# Side-chain swaps in an antibody Fv against a VOC domain-containing protein

The target was a vicinal oxygen chelate (VOC) domain-containing protein, possibly represented by just one domain. Its site spanned a largely polar helical stretch and neighbouring strands rich in valine and proline.

Target sequence: MSPVYTYDHIHLRTKHPQAMIEYFQKMFDATPVSFVQSDGKPRVDLDLNGLTIFVAEVPSDAPLSTAPPEPYIGLDHLGLRVDDVDAATAELKRRGAHVVVEPKTIRPGVRIAFIQGPDNVRIELLERSVIEVSEEAGR

Starting Fv, heavy chain (HC) and light chain (LC): VH: EVQLQQSGPELEKPGASVKISCKASGYTFTSRKMNWVKQSNGKSLEWIGNIDPGNDDTSYNQKFKGRATLTVDKSSSTAYMQLKSLTSEDSAVYYCARNMYKLNAFDYWGQGTTLTVSS VL: DIQMTQSPASLSASVGETVTITCRASKNIWVFLAWYQQKQGKSPQLLVYNTYTLAEGVPSRFSGSGSGTQFSLKINSLQPEDFGSYYCQHTYVYPFTFGGGTKLEIK

Here is the predicted structure of the unmutated complex.
Amino acid sequence: MSPVYTYDHIHLRTKHPQAMIEYFQKMFDATPVSFVQSDGKPRVDLDLNGLTIFVAEVPSDAPLSTAPPEPYIGLDHLGLRVDDVDAATAELKRRGAHVVVEPKTIRPGVRIAFIQGPDNVRIELLERSVIEVSEEAGR
Amino acid sequence: EVQLQQSGPELEKPGASVKISCKASGYTFTSRKMNWVKQSNGKSLEWIGNIDPGNDDTSYNQKFKGRATLTVDKSSSTAYMQLKSLTSEDSAVYYCARNMYKLNAFDYWGQGTTLTVSS
Amino acid sequence: DIQMTQSPASLSASVGETVTITCRASKNIWVFLAWYQQKQGKSPQLLVYNTYTLAEGVPSRFSGSGSGTQFSLKINSLQPEDFGSYYCQHTYVYPFTFGGGTKLEIK
Repeated sequence: MSPVYTYDHIHLRTKHPQAMIEYFQKMFDATPVSFVQSDGKPRVDLDLNGLTIFVAEVPSDAPLSTAPPEPYIGLDHLGLRVDDVDAATAELKRRGAHVVVEPKTIRPGVRIAFIQGPDNVRIELLERSVIEVSEEAGR
Repeated sequence: EVQLQQSGPELEKPGASVKISCKASGYTFTSRKMNWVKQSNGKSLEWIGNIDPGNDDTSYNQKFKGRATLTVDKSSSTAYMQLKSLTSEDSAVYYCARNMYKLNAFDYWGQGTTLTVSS
Repeated sequence: DIQMTQSPASLSASVGETVTITCRASKNIWVFLAWYQQKQGKSPQLLVYNTYTLAEGVPSRFSGSGSGTQFSLKINSLQPEDFGSYYCQHTYVYPFTFGGGTKLEIK
């Protein structure tokens, strides 16, 4: 019997976990969640309307690669659906976000914008609208 | 409309025990932890502990461990706090308070139960 | 245990003024701080959780700020209904301790 896979979480690594948590809370109204684990140590996650984001602290002296400059091969960005990309982008600017791609239509019914998050985390805002489909399209 | 309805005022003697109830309505009782809070002199707030009604798991403030016992009755959607070996220092208002969904802040509180311990 | 030190213990202000209440944690609690309002004779009511987030129905004249060990609740343009007592509480690890409270009185 073949396995069934479902989406569970995104895992961010950072030297500044508290700042990362605060960023998502302040910019996107994500909910920080604190758990006391069985060993007595706290764990802190983010919940963004059902999307779980783990934030793992890495030691400041760890020999880790930084995020490569774009474009790069691999996981590129986190995509967030929003009803109105233009209004959302304006609100994010008001909250102090770094908009790197202003709202634009990339094809009929699809508008996007890009936000640069901490540690070069790339965040896409995506609006999908219903394109009117005419049954008279051959008329 | 979430409501937490607590039992009425209690008058007890030193050394006795008391059991305060908190009846929940307006939500799925087992979906949220129930906390108990002591308010002394109308000002100081102390967390006593909490209980997960889904599995009866409890956590206690060390100050109250061994004297406070938290229980639930799922069939009546009621949480209980028993406090034993009462002293005059236990005279206070006691609240039940519910966790927010997945969070540790308390979004709904009972009306409070006044406990007076005197000889 | 994490101790919460709240100041001032009491504060007098007039309607229309802006006030700030502070809360200091003895250890890093990240953003896991809640604020409650308690009017005389009533139960506490949640105002703010996770430092910044207003509870449902709370007016935007309330705002929370801070992180780590230093936190503030700001009330802009005080209204008559804002007078009462305010408490901070950390929600990070057990036990969830409270600040000593701030009584906000009409001047």

Numbering ran sequentially along each chain rather than by an antibody convention; residues without an HC or LC label belong to the target. All structures were modelled, and every binding effect should be read as a prediction, not a measurement.

At the outset, LC CDR-L1 lay across the helix and strands, CDR-L2 met Gln25 and Pro32, and CDR-L3 reached Ser34 and Pro42. HC CDR-H3 bordered Thr31 through Ser34. Each mutant was made from, and compared with, the current lead, meaning the best design up to that point.

## Arginine in place of LC Tyr52

Arginine in place of LC Tyr52 increased predicted affinity, and the mutant became the current lead. Both CDR-L2 side chains packed against Gln25, so the contacts did not explain the gain. A flexible, positive side chain may have better suited this polar surface.

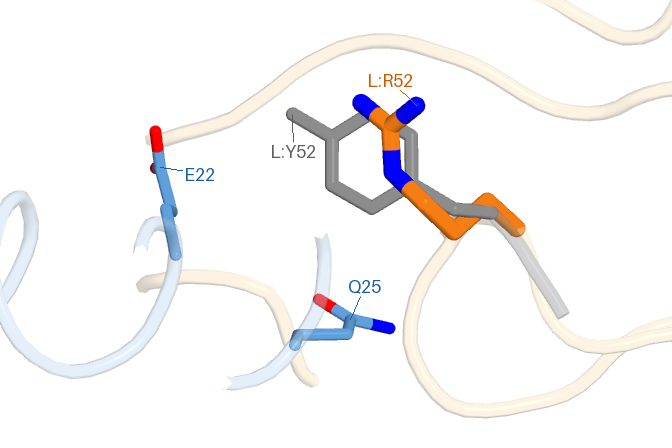
Arginine in place of LC Tyr52 near Glu22 and Gln25, with the old side chain gray, the new one orange and target residues blue. In every panel, a dashed line is a polar contact in that particular model; the text counts only contacts that most of the models share.

## Lysine in place of LC Val31

With lysine in place of LC Val31, predicted binding was sharply reduced. The CDR-L1 valine had nestled against Glu22 and Pro32, whereas the mutant could not be placed reliably on the target. Lysine might have paired with the glutamate, but was probably too long for this space.

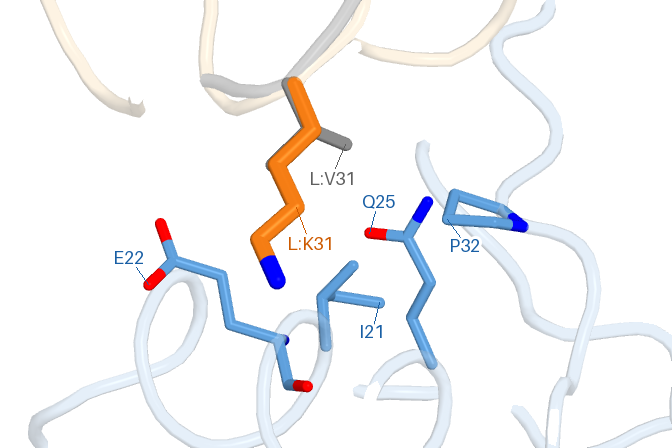
Lysine in place of LC Val31, overlaid on the lead's pose with Ile21, Glu22, Gln25 and Pro32.

## Lysine in place of LC Arg52

Lysine in place of LC Arg52 was expected to give a weaker binder, so arginine stayed. Arginine had rested against Gln25, which lysine only grazed. The positive charge was conserved, suggesting that the broad guanidinium group offered a better packing surface in this setting.

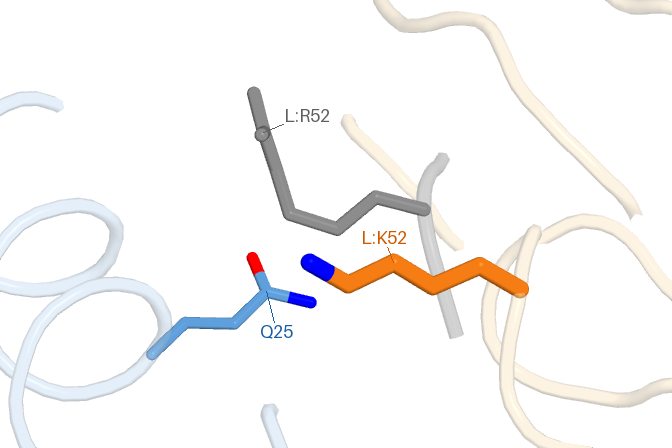
Lysine in place of LC Arg52, shown with Gln25.

## Isoleucine in place of LC Val93

Isoleucine in place of LC Val93 was predicted to be tolerated, without a clear gain, and valine was retained. Either branched side chain packed against Pro42 from CDR-L3. The extra methylene apparently fitted but added little.

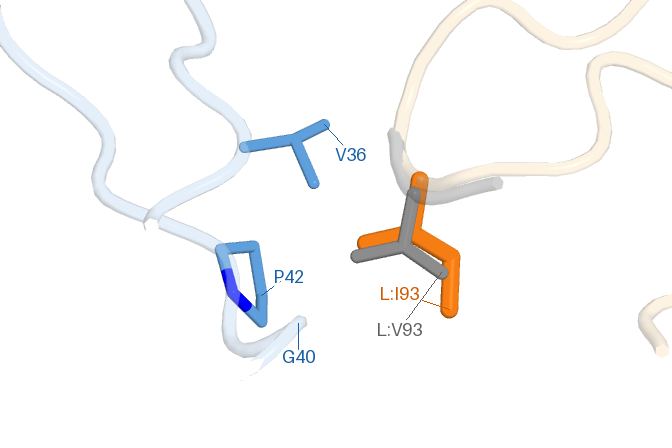
Isoleucine in place of LC Val93, shown with Val36, Gly40 and Pro42.

## Asparagine in place of LC Trp30

Putting asparagine in place of LC Trp30 was predicted to be highly damaging. The CDR-L1 indole had covered Pro17, Gln18, Ile21 and Val44, bridging helix and strand, and the mutant had no dependable binding orientation. Lost nonpolar packing or a poor fit of the amide could have contributed; the model did not distinguish them.

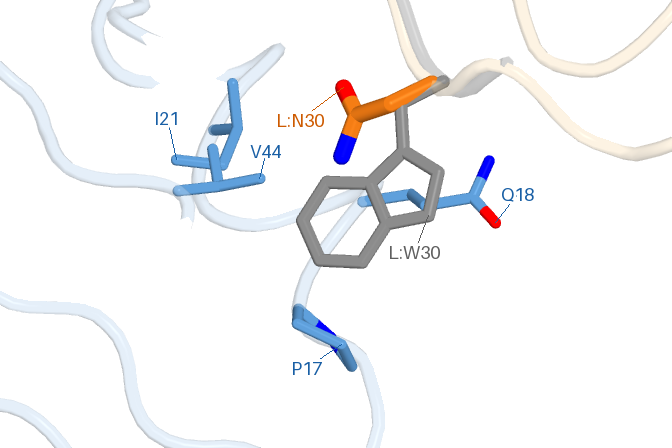
Asparagine in place of LC Trp30, overlaid on the lead's pose with Pro17, Gln18, Ile21 and Val44.

## Glutamine in place of LC Thr51

Glutamine in place of LC Thr51 was expected to help, and this mutant became the current lead. Threonine had made no consistent target contact, whereas glutamine hydrogen-bonded to Gln25. Its longer reach probably let CDR-L2 engage another polar group, outweighing the accompanying loss of LC Asn50 packing against Pro32.

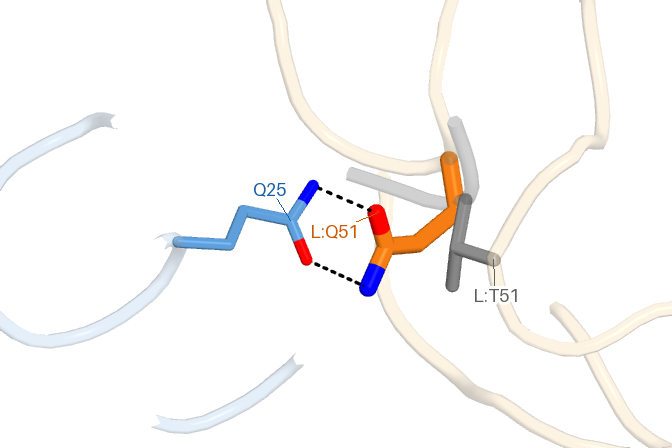
Glutamine in place of LC Thr51, shown with Gln25.

## Lysine in place of LC Val31, revisited

When lysine in place of LC Val31 was tried in the updated lead, predicted affinity decreased steeply. Valine's packing against Glu22 and Pro32 again gave way to an uncertain complex. The added hydrogen bond from LC Gln51 evidently could not compensate.

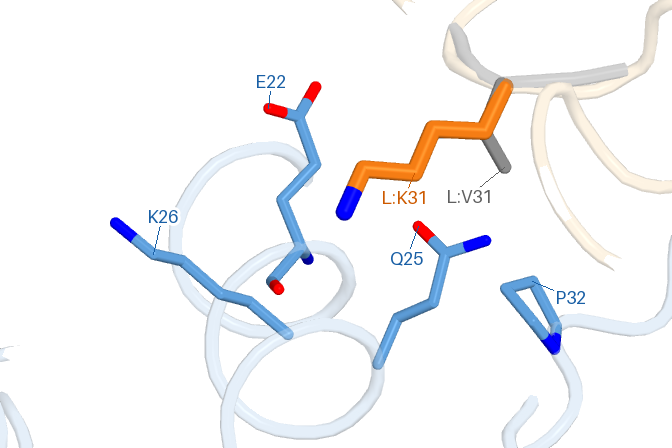
Lysine in place of LC Val31, overlaid on the lead's pose with Glu22, Gln25, Lys26 and Pro32.

## Proline in place of LC Arg52

Proline in place of LC Arg52 was expected to hurt badly. In the current lead, arginine both packed against Gln25 and hydrogen-bonded to its backbone. Proline scarcely reached that residue, and the LC Gln51 hydrogen bond also disappeared. Its rigid ring may have distorted CDR-L2 as well as removing a donor.

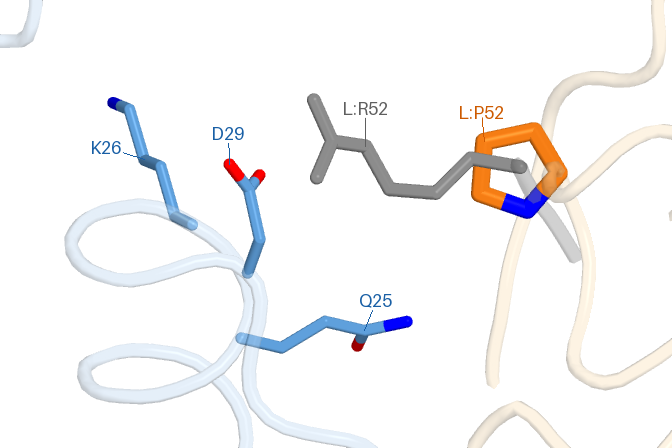
Proline in place of LC Arg52, shown with Gln25, Lys26 and Asp29.

## Lysine in place of LC Arg52, revisited

Lysine in place of LC Arg52 left predicted binding essentially unchanged this time, and arginine was kept. Lysine lacked the hydrogen bond to the Gln25 backbone but maintained packing against that residue. The neighbouring LC Gln51, absent from the earlier test, may have steadied the loop enough for either basic side chain to serve.

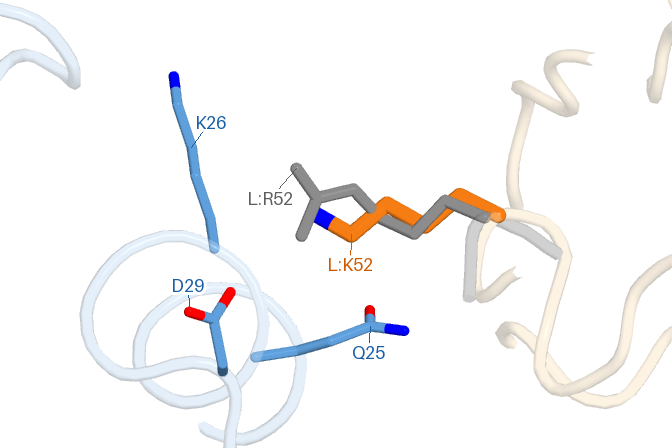
Lysine in place of LC Arg52, shown with Gln25, Lys26 and Asp29.

## Methionine in place of LC Asn50

The mutant with methionine in place of LC Asn50 was expected to be a much weaker binder. This CDR-L2 asparagine had hydrogen-bonded to Gln25 through its own backbone and had also bonded to the Pro32 backbone. No trustworthy arrangement emerged with methionine, whose longer side chain lacked an amide and may have crowded the junction.

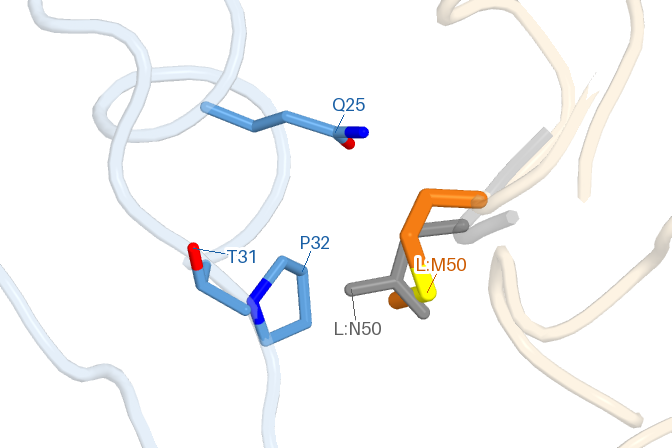
Methionine in place of LC Asn50, overlaid view of the position with Gln25, Thr31 and Pro32.

## Arginine in place of LC Val31

Predicted affinity decreased greatly with arginine in place of LC Val31. As with lysine, a complex with close packing against Glu22 and Pro32 became poorly defined. Together, these swaps suggested that the position had little room for long, positive side chains, despite the nearby acid.

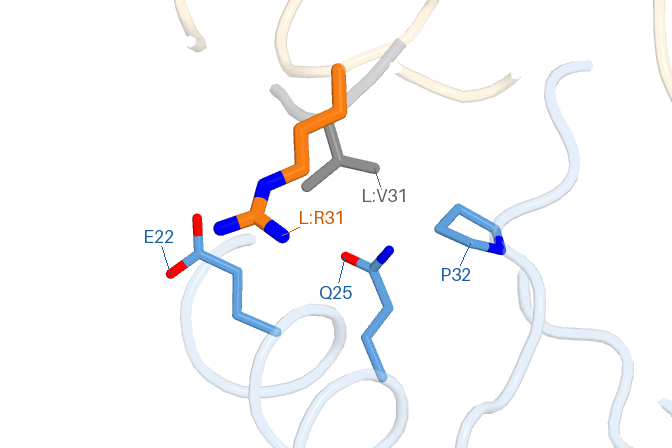
Arginine in place of LC Val31, shown with Glu22, Gln25 and Pro32.

## Tyrosine in place of LC Phe32

Tyrosine in place of LC Phe32 was predicted to be severely damaging. The CDR-L1 phenyl ring had sat against Pro32, Val33, Ser34 and Val44, but the mutant's placement was unresolved. The added hydroxyl may have clashed or been buried without a hydrogen-bond partner.

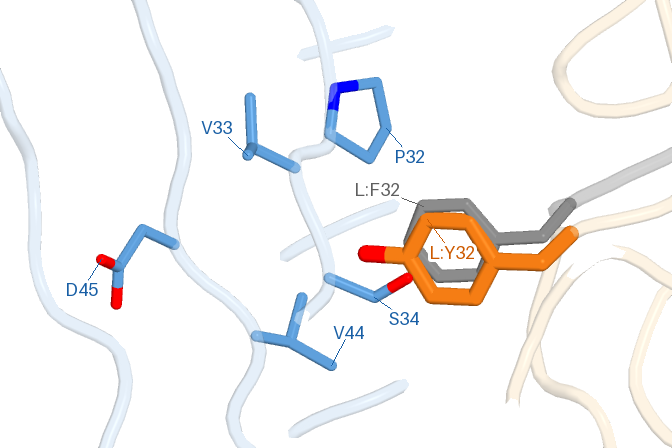
Tyrosine in place of LC Phe32, shown with Pro32, Val33, Ser34, Val44 and Asp45.

## Glycine in place of LC Asn28

Glycine in place of LC Asn28 greatly reduced predicted binding. Asparagine had hydrogen-bonded to Gln18, while glycine held no lasting contact, and LC Arg52 also lost its packing against Gln25. That distant change suggested that a more flexible CDR-L1, lacking its polar anchor, had let the Fv shift.

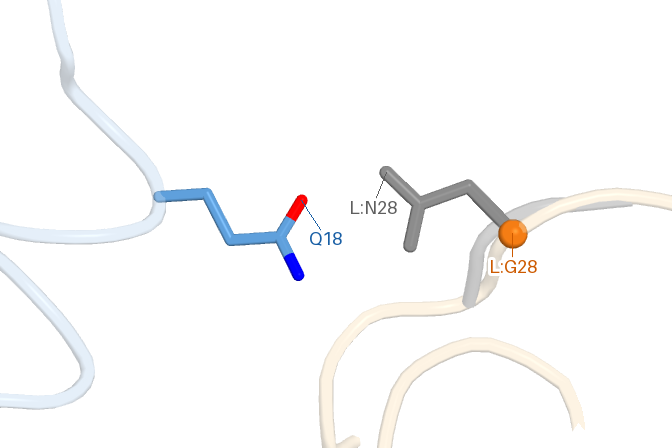
Glycine in place of LC Asn28, shown with Gln18.

## Serine in place of LC Trp30

With serine in place of LC Trp30, predicted affinity stayed about level, and tryptophan was retained. Serine merely brushed Gln18, giving up the indole's packing against Pro17, Gln18, Ile21 and Val44, while LC Asn50 regained packing against Pro32. Lost bulk alone was therefore unlikely to explain the asparagine result, although that swap had been made before LC Gln51 was present.

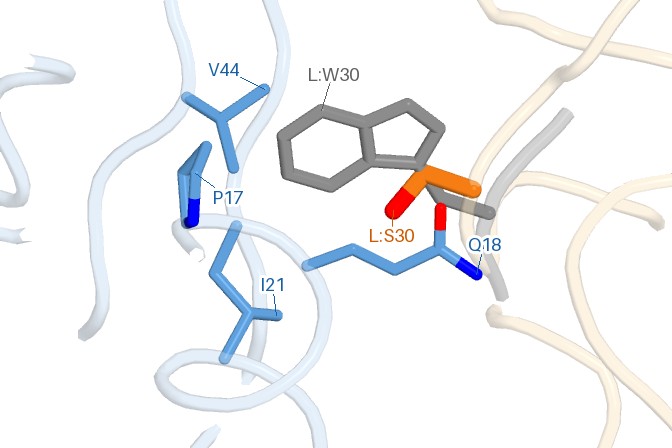
Serine in place of LC Trp30, shown with Pro17, Gln18, Ile21 and Val44.

## Phenylalanine in place of LC Tyr92

Phenylalanine in place of LC Tyr92 was predicted to be advantageous and was carried into the current lead. Both CDR-L3 residues packed against Pro42 and used their backbone to hydrogen-bond to Ser34. Elsewhere, LC Trp30 gained a hydrogen bond to Gln18. Removing the hydroxyl may have eased burial of the ring and allowed a subtle repositioning.

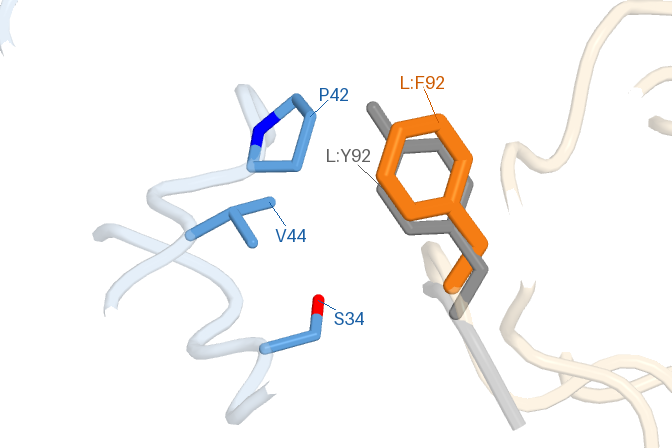
Phenylalanine in place of LC Tyr92, shown with Ser34, Pro42 and Val44.

## Isoleucine in place of LC Phe96

Isoleucine in place of LC Phe96 was expected neither to help nor to hurt appreciably, so phenylalanine remained. The CDR-L3 ring had packed against Val36, with which isoleucine kept no regular contact, while LC Asn50 gained packing against Pro32. The Val36 contact was perhaps minor, or its loss was offset.

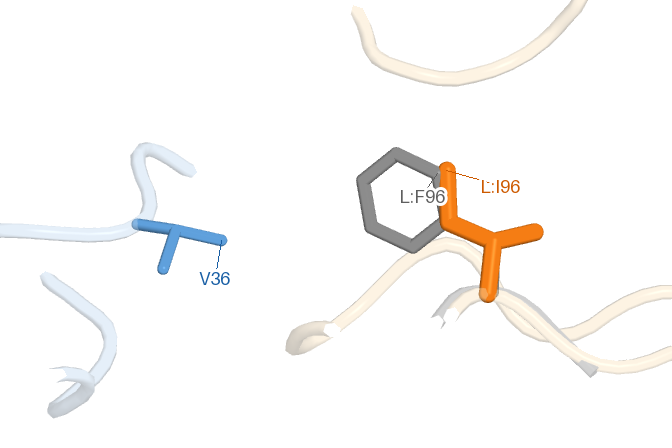
Isoleucine in place of LC Phe96, shown with Val36.

## Valine in place of LC Asn50

Valine in place of LC Asn50 decreased predicted affinity and was not adopted. The hydrogen bond from its backbone to Gln25 survived, but the bond to the Pro32 backbone was replaced by packing. Considered alongside methionine, this suggested that nonpolar contact was a poor substitute for the amide's hydrogen bond.

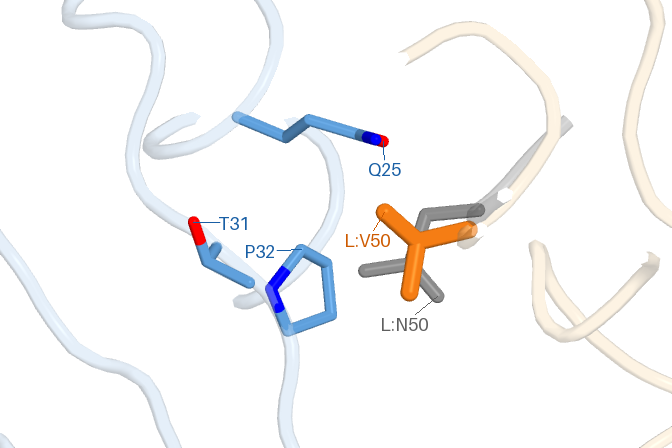
Valine in place of LC Asn50, shown with Gln25, Thr31 and Pro32.

## The resulting design

The best design overall combined LC Gln51, LC Arg52 and LC Phe92 with an unaltered HC. Its predicted binding was greatly improved over the start, and its interface was modelled with confidence. In that model, LC Arg52 also formed a salt bridge with Asp29.

Final sequence: VH: EVQLQQSGPELEKPGASVKISCKASGYTFTSRKMNWVKQSNGKSLEWIGNIDPGNDDTSYNQKFKGRATLTVDKSSSTAYMQLKSLTSEDSAVYYCARNMYKLNAFDYWGQGTTLTVSS VL: DIQMTQSPASLSASVGETVTITCRASKNIWVFLAWYQQKQGKSPQLLVYNQRTLAEGVPSRFSGSGSGTQFSLKINSLQPEDFGSYYCQHTFVYPFTFGGGTKLEIK

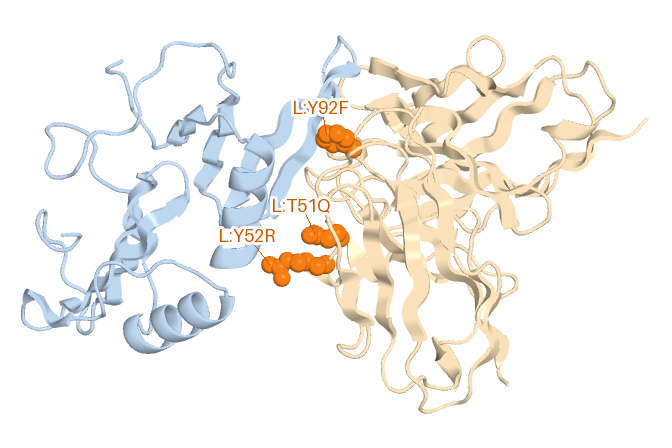
The final complex, with the target pale blue, the Fv pale orange and side chains differing from the start as orange spheres.

## What the predictions favored at this site

Along the helix and adjoining loop, the predictions favored polar partners: LC Asn28 for Gln18, LC Gln51 for Gln25, and LC Arg52 for the Gln25 backbone and Asp29. Lysine matched arginine only once LC Gln51 was present. LC Asn50 linked helix and strand through hydrogen bonds to Gln25 and Pro32.

Against the prolines and valines, they favored closely fitting nonpolar side chains: compact LC Val31, hydroxyl-free rings at LC Phe32 and LC Phe92, and valine or isoleucine at LC position 93. LC Phe96 tolerated isoleucine, and LC Trp30 tolerated serine despite its broad footprint. HC Leu103 packed against Thr31 and Val33, HC Asn104 bonded to the Ser34 backbone, LC Ser67 bonded to Glu22 and LC Tyr94 met Val36, but none of these was varied.

The swaps to avoid, by these predictions, were long basic residues at LC position 31, tyrosine at 32, glycine at 28, asparagine at 30, methionine or valine at 50, and proline at 52.